The starting design is a 65-residue minibinder that lays its second and third helices against an aminotransferase from Thermoprotei. No experiments stand behind these structures or outcomes; all are computational predictions.

Target, possibly one domain of the enzyme: MNIITRYPDYEYKDLKNAISSFYNVDPEKMVVLNGSSEGLSLLVLALKPTRIYSLEPTFGDHRIICKALGIECIALKYIEGEDEFIFSEDLLETACKDRSSMIIMSNPNNPTGAYIDVKKLASIASRCEATMVIDEAYAELCEECPIEPIDMPDNTVILRSLTKWLSIPGLRIGFMVLSKQLSRIIDSLRQPWNVNSIAECVVTDLLRNHEEAMRRFIKDSREYISIERKYLSQGLERLGFKVYRSHTNYILTKTAIDIDILLEALLKHGITVRDCRSFEGLDKGYIRISIKKRKDNEQLLDSIHEVLGNITAS

Starting binder: GVEELYKEAKKLAKELSKEQGDDEFIFANKMIDYFKDDITILSKIYILLLFARDEMEKNGEFDDD

Backbone model:
Amino acid sequence: MNIITRYPDYEYKDLKNAISSFYNVDPEKMVVLNGSSEGLSLLVLALKPTRIYSLEPTFGDHRIICKALGIECIALKYIEGEDEFIFSEDLLETACKDRSSMIIMSNPNNPTGAYIDVKKLASIASRCEATMVIDEAYAELCEECPIEPIDMPDNTVILRSLTKWLSIPGLRIGFMVLSKQLSRIIDSLRQPWNVNSIAECVVTDLLRNHEEAMRRFIKDSREYISIERKYLSQGLERLGFKVYRSHTNYILTKTAIDIDILLEALLKHGITVRDCRSFEGLDKGYIRISIKKRKDNEQLLDSIHEVLGNITAS
Amino acid sequence: GVEELYKEAKKLAKELSKEQGDDEFIFANKMIDYFKDDITILSKIYILLLFARDEMEKNGEFDDD
Repeated sequence: MNIITRYPDYEYKDLKNAISSFYNVDPEKMVVLNGSSEGLSLLVLALKPTRIYSLEPTFGDHRIICKALGIECIALKYIEGEDEFIFSEDLLETACKDRSSMIIMSNPNNPTGAYIDVKKLASIASRCEATMVIDEAYAELCEECPIEPIDMPDNTVILRSLTKWLSIPGLRIGFMVLSKQLSRIIDSLRQPWNVNSIAECVVTDLLRNHEEAMRRFIKDSREYISIERKYLSQGLERLGFKVYRSHTNYILTKTAIDIDILLEALLKHGITVRDCRSFEGLDKGYIRISIKKRKDNEQLLDSIHEVLGNITAS
Repeated sequence: GVEELYKEAKKLAKELSKEQGDDEFIFANKMIDYFKDDITILSKIYILLLFARDEMEKNGEFDDD
């Protein structure tokens, strides 16, 4: 028997209302989350899909859930083009005919940086018999993505994260936008006890009482990312890296340099980059590089240049 | 003043980035620099950084010195 003793969570309701106002989302169609992975877990528990389709390569949270729950997981692979990862709309539409399934995608996609126009996704979703879950954790850092989530059909869930653009380590605040009916189900499945925190109050205050400053920070961050992405991409290309087109704050690259040698040498320079062998469907040689301050981006390029010189001299 | 707070926020962000990896900290440094002259917002960012440290220590994600 689920005998629920529910305590009101006043910080949680204030946070929900602040997020709803900032993002212009109907609070009855929104659930605040402790991270986007909580959202995915709750959706799987609520909907109990017989299959999960995922647009890959991508961040692997869904595969962990699939293994834990014995759910069939099917990859819908991006086409690796000359300078970008290209999603096949036909593959998505075919998966959409499987009405007992859930389709999971990241947009912009981690680690590729690929972006599918959200209006195109809305059109596909309107014809989709499956549940679509669109993880927009990097949306605020993508100029092409609306800051405010667009309206989607009731079969579609958008996951958003405050973590990536606020960039506070360990802060796990996100939300999902979904139908009113599913929102009520998800709310009933969430742990009713969420210990309030000063962090939730501070985020509430930033969104509610410093809204214009936060929006300006997002806009300036997008412009900064765009400029630095171009600079870093051109530098990496001159150093012999293949660079994939990205729409957000990281770049997927490929190099013929022995990755183990490169990563070890960069670590000696105090630099870490993401080895993408951990992503299903990516082989040795793929590295995700985050866009940082100009000085850090310059240091990365200089360090790679030095490493290449040392390899040649050996 | 705001200058002392800025220095403390940068120090704390650097400590936390050591534990979480570069990809997770890019905008903590940007946000601190962006608001470096705004003691009200910077104070709130600093409180969030203190919270993040405490959560990482509670979950065993922060190494002991």

Below, residues numbered above 65 belong to the target, and the rest to the binder unless marked. On helix 2, M31, Y34 and F35 gather around F217, while D22, D23 and D33 form salt bridges with K292, R288 and K293, respectively. Helix 3 sets L48 against I168, A199, V202 and V203.

Trial 1 combines Q20K, A28Y, D33E and K44Q. Q20 grazes P169, A28 makes a backbone hydrogen bond with S167, and D33 and K44 pair with K293 and D205. Judged against the starting design, the set is predicted to diminish binding and is dropped. K20 and E33 have no steady partner, Y28 packs on S167 and P169 without the backbone bond, and Q44 hydrogen-bonds to D205. The lost salt bridges may matter, but no swap is isolated.

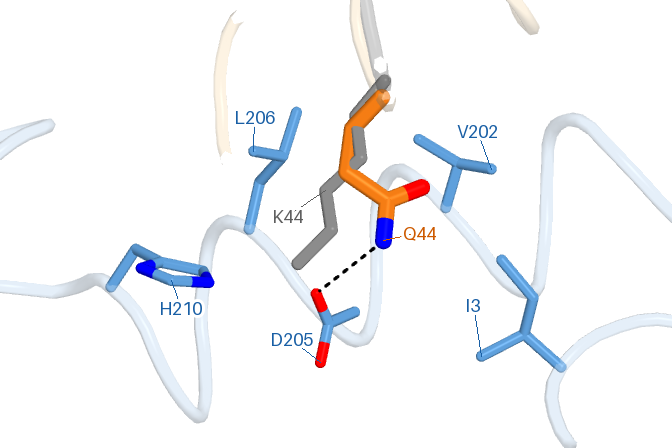
K44Q beside target I3, V202, D205, L206 and H210, with the old side chain gray, the new one orange and target residues blue. Throughout, dashed lines are the polar contacts of just the one model drawn; a bond that most other predictions lack is treated as absent in the text.

Trial 2 is L49I, at a helix 3 leucine that packs on I168. Per the model, it probably does not alter affinity, and L49 stays. Isoleucine only brushes I168, suggesting that this contact contributes little.

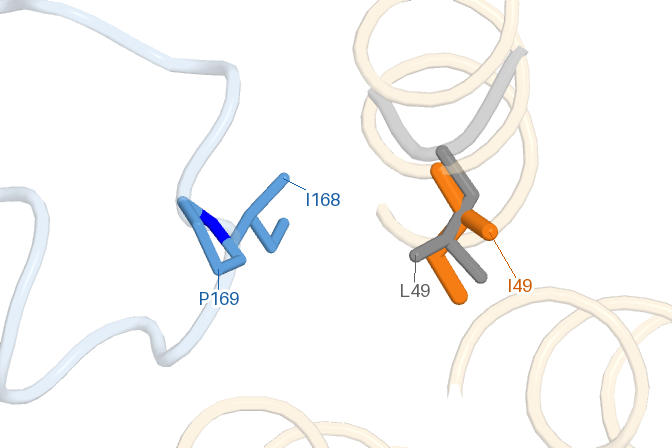
L49I with target I168 and P169.

Trial 3, D23E, lengthens the acid that binds R288 and S290. It is likely a wash and is not kept. Glutamate preserves the salt bridge and hydrogen bond and adds packing on S290, so either length seems to serve.

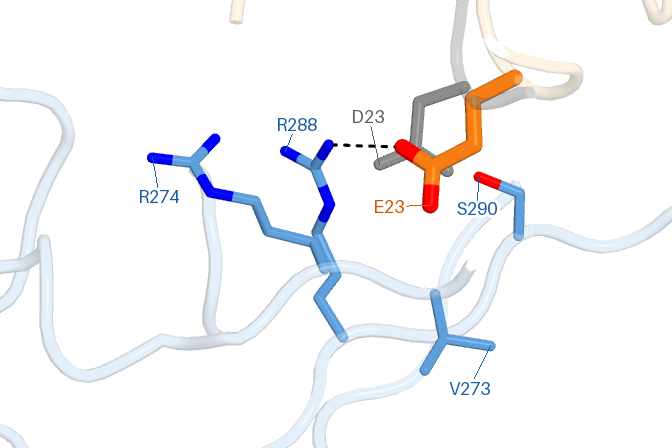
D23E with target V273, R274, R288 and S290.

Trial 4 is E24M, on helix 2, where the glutamate just reaches S167. Against the incumbent, still the starting design, computed binding weakens, so E24 stays. Methionine finds no steady contact. That alone explains little, though an acid may suit the nearby positive charges of K164, R172 and R288.

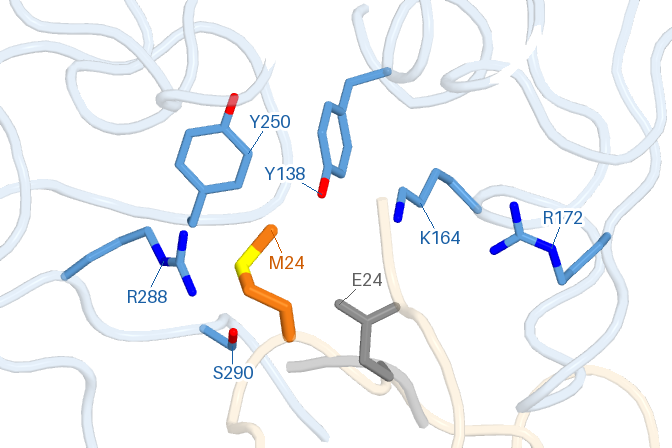
E24M with target Y138, K164, R172, Y250, R288 and S290.

Trial 5 groups F25W, F27N, A28S and L49M. F25 rests on P169, F27 on L141, I225 and N249, A28 on S167, and L49 on I168. The model suggests unchanged affinity, and the set is left behind. In a rearranged pose, W25 packs on L141, S221, Y224 and I225 and hydrogen-bonds to the K164 backbone, while the other new residues touch little or nothing. Tryptophan may compensate by covering part of the patch F27 vacates.

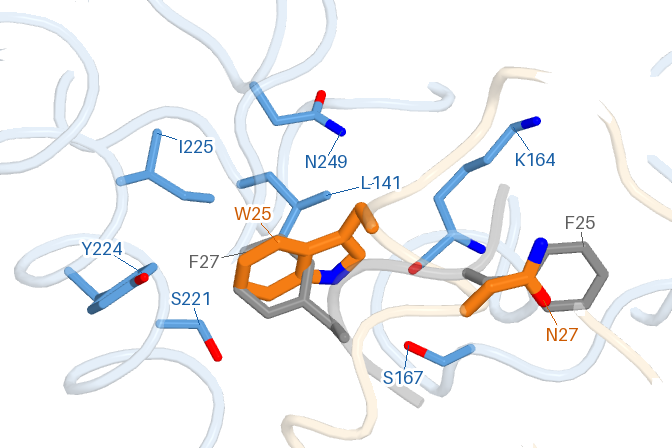
F25W and F27N, with the old binder laid onto the new pose, near target L141, K164, S167, S221, Y224, I225 and N249.

Trial 6 is K30M, at a helix 2 lysine that leans on Y224. It is likely an improvement and becomes the incumbent. Methionine keeps Y224 and adds F217 and S221. A flexible, uncharged chain plausibly fits between these aromatic rings better than one ending in a charge.

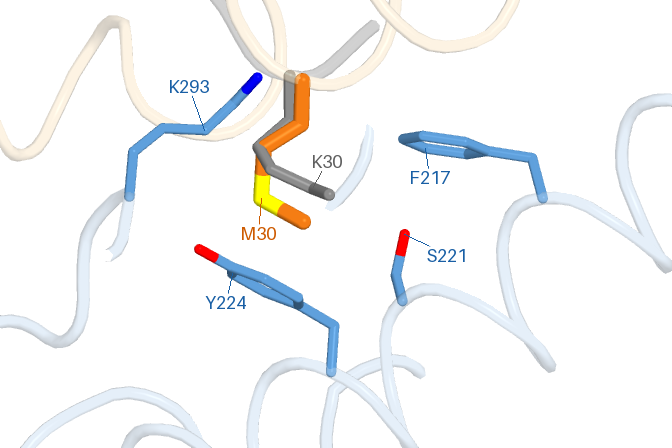
K30M with target F217, S221, Y224 and K293.

Trial 7, F27L, replaces the ring lying on L141, I225 and N249. Judged against the incumbent, it brings no predicted change in binding, and F27 stays. Leucine packs on L141 and S167, so an aromatic ring appears dispensable here.

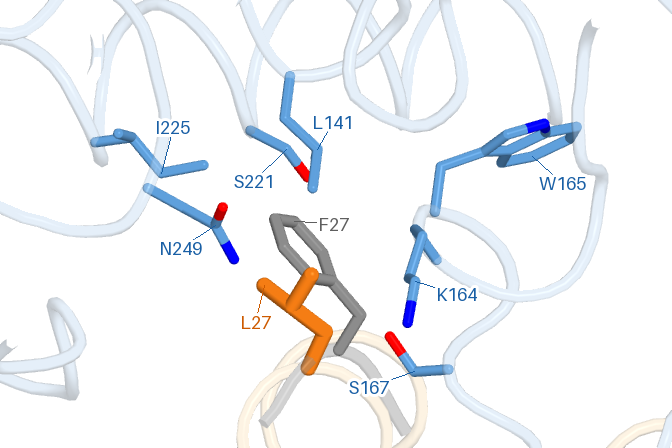
F27L with target L141, K164, W165, S167, S221, I225 and N249.

Trial 8, F27M, replaces the same ring with an unbranched chain. Per the model, it probably boosts affinity, and it joins M30 in the incumbent. M27 packs on L141, W165, S167 and F217. Its reach and flexibility may let it meet aromatic residues that both phenylalanine and leucine miss.

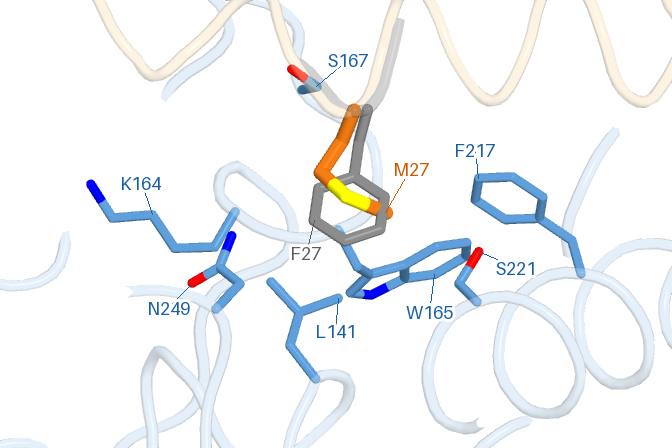
F27M with target L141, K164, W165, S167, F217, S221 and N249.

Trial 9 is E55Q, at a helix 3 acid with no steady target partner. The predicted result is a wash, so E55 remains. Glutamine picks up G170, apparently too small a contact to matter.

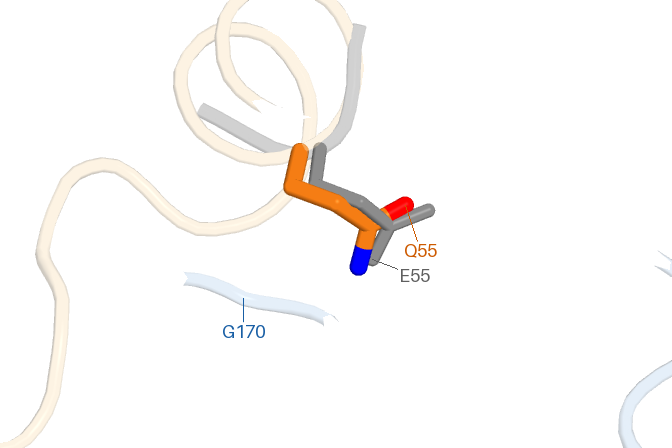
E55Q with target G170.

Trial 10, F25Y, adds a hydroxyl to the ring on P169. Computed binding matches the incumbent's, and F25 stays. Tyrosine packs on the same proline, suggesting that the ring does the work.

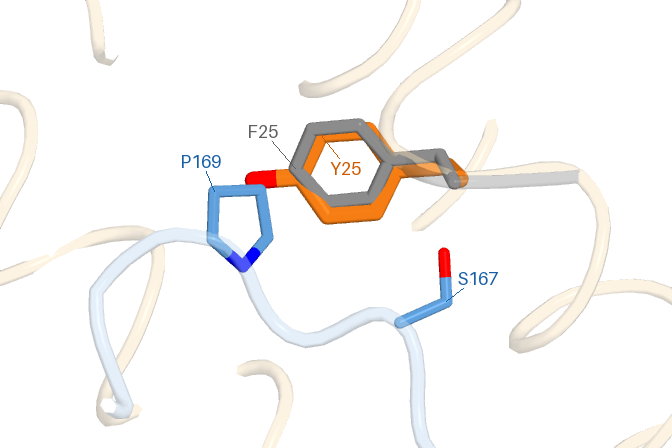
F25Y with target S167 and P169.

Trial 11 makes four swaps on helix 3: T40E, F51V, A52V and N59K. T40 grazes H210, F51 packs on G170, L171 and A199, A52 lightly meets I168 and P169, and N59 has no steady contact. Together they probably raise modelled affinity, and all four enter the incumbent. E40 packs on H210, V51 on L171, N196 and I198, and V52 on I168, P169 and L171, while K59 skims G170. The unchanged E55 now touches L171 and hydrogen-bonds to N196. Redistributing bulk between positions 51 and 52 may seat the helix better, though no single swap can be credited.

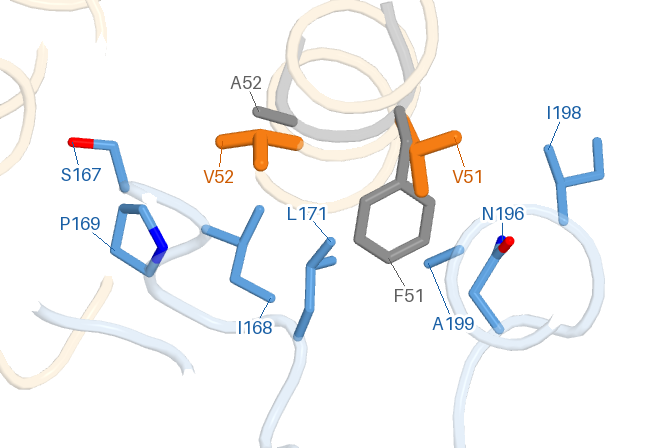
F51V and A52V with target S167, I168, P169, L171, N196, I198 and A199.

Trial 12 repeats D23E on this incumbent, where D23 still holds R288 and S290. It is likely a wash again, and D23 remains. Glutamate keeps both bonds, and its extra packing on S290 seems to add nothing.

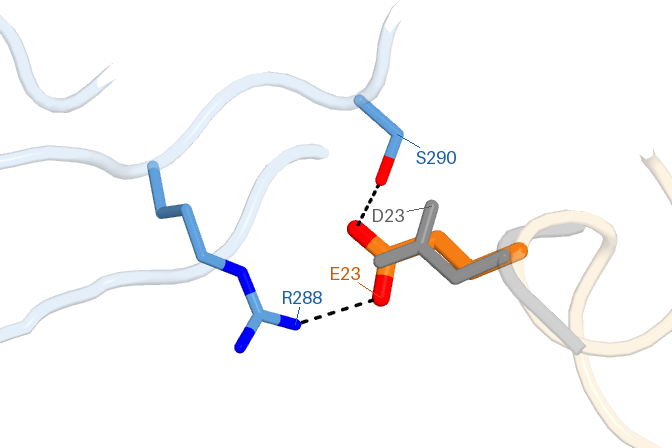
D23E with target R288 and S290.

Trial 13 combines F25Y, D33Y, V52F and E55Q. F25 sits on P169, D33 pairs with K293, V52 packs on I168, P169 and L171, and E55 contacts L171 and N196. Relative to the incumbent, predicted binding falls, and the set is discarded. Y25 keeps P169, but Y33 forfeits the salt bridge, F52 packs only on G170, and Q55 loses the hydrogen bond. D23 also leaves R288 and S290 for K292. F25Y and E55Q were each neutral on an earlier incumbent, which casts suspicion on D33Y or the bulky V52F without settling the cause.

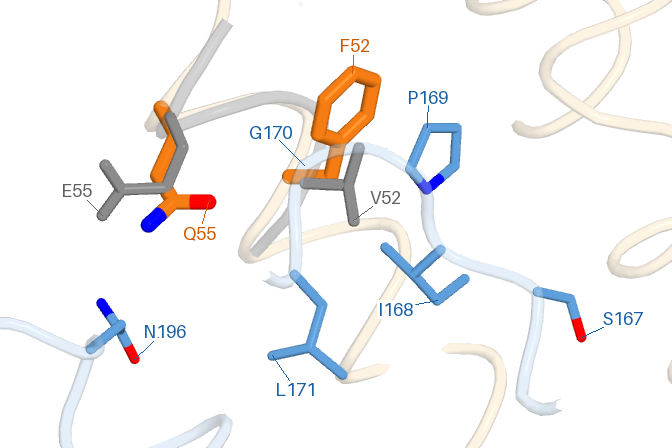
V52F and E55Q with target S167, I168, P169, G170, L171 and N196.

Trial 14, F25A, removes the ring that covers P169. Per the model, it probably lowers affinity, so F25 stays. Alanine makes no steady contact, and although L16 and Q20 now touch P169, M27 and A28 lose their backbone bonds to S167. Since tyrosine is tolerated, a ring here may help hold the start of helix 2 against the target loop.

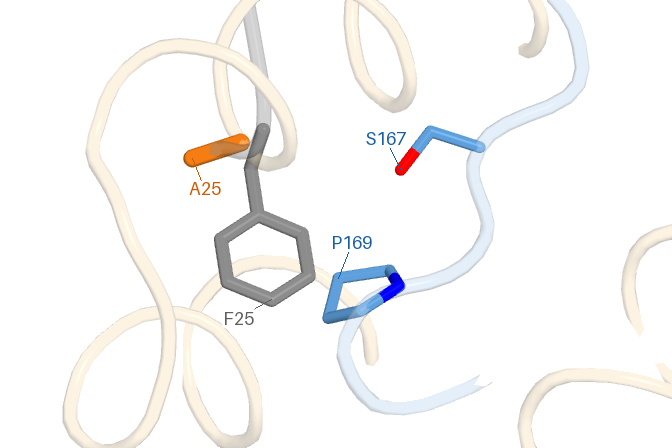
F25A with target S167 and P169.

The best design is the incumbent from trial 11, carrying F27M, K30M, T40E, F51V, A52V and N59K. It is predicted to bind far better than the starting design, with a confidently modelled interface.

Final binder: GVEELYKEAKKLAKELSKEQGDDEFIMANMMIDYFKDDIEILSKIYILLLVVRDEMEKKGEFDDD

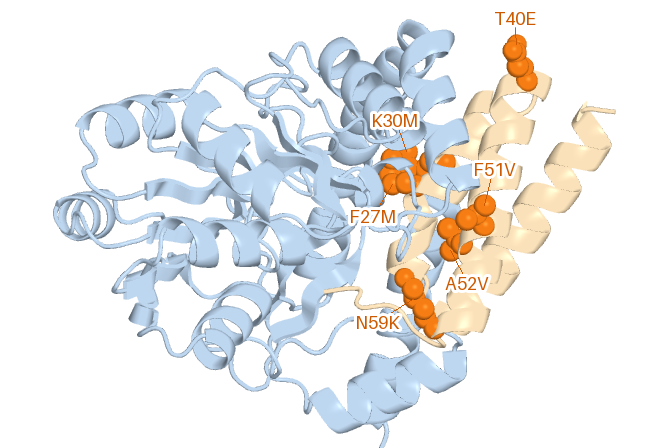
The whole final complex, with the target pale blue, the binder pale orange and side chains that differ from the start as orange spheres.

The predictions favor a binder that covers two largely nonpolar areas. Around F217, they favor methionine at 27 and 30, the two swaps that help on their own, alongside the untested M31, Y34 and F35. Along the target loop from S167 to L171, they favor an aromatic ring at 25 and aliphatic packing from L48, V51 and V52, although the valines are supported only as part of a group.

At the edges, the preferred design keeps complementary charges: D22 for K292, either acid at 23 for R288, D33 for K293, K44 for D205, and E24, which pairs with K164 in the final model. The swaps to avoid on these predictions are alanine at 25 and methionine at 24. More tentatively, the same goes for large rings at 28 or 52 and for breaking the salt bridges at 33 or 44.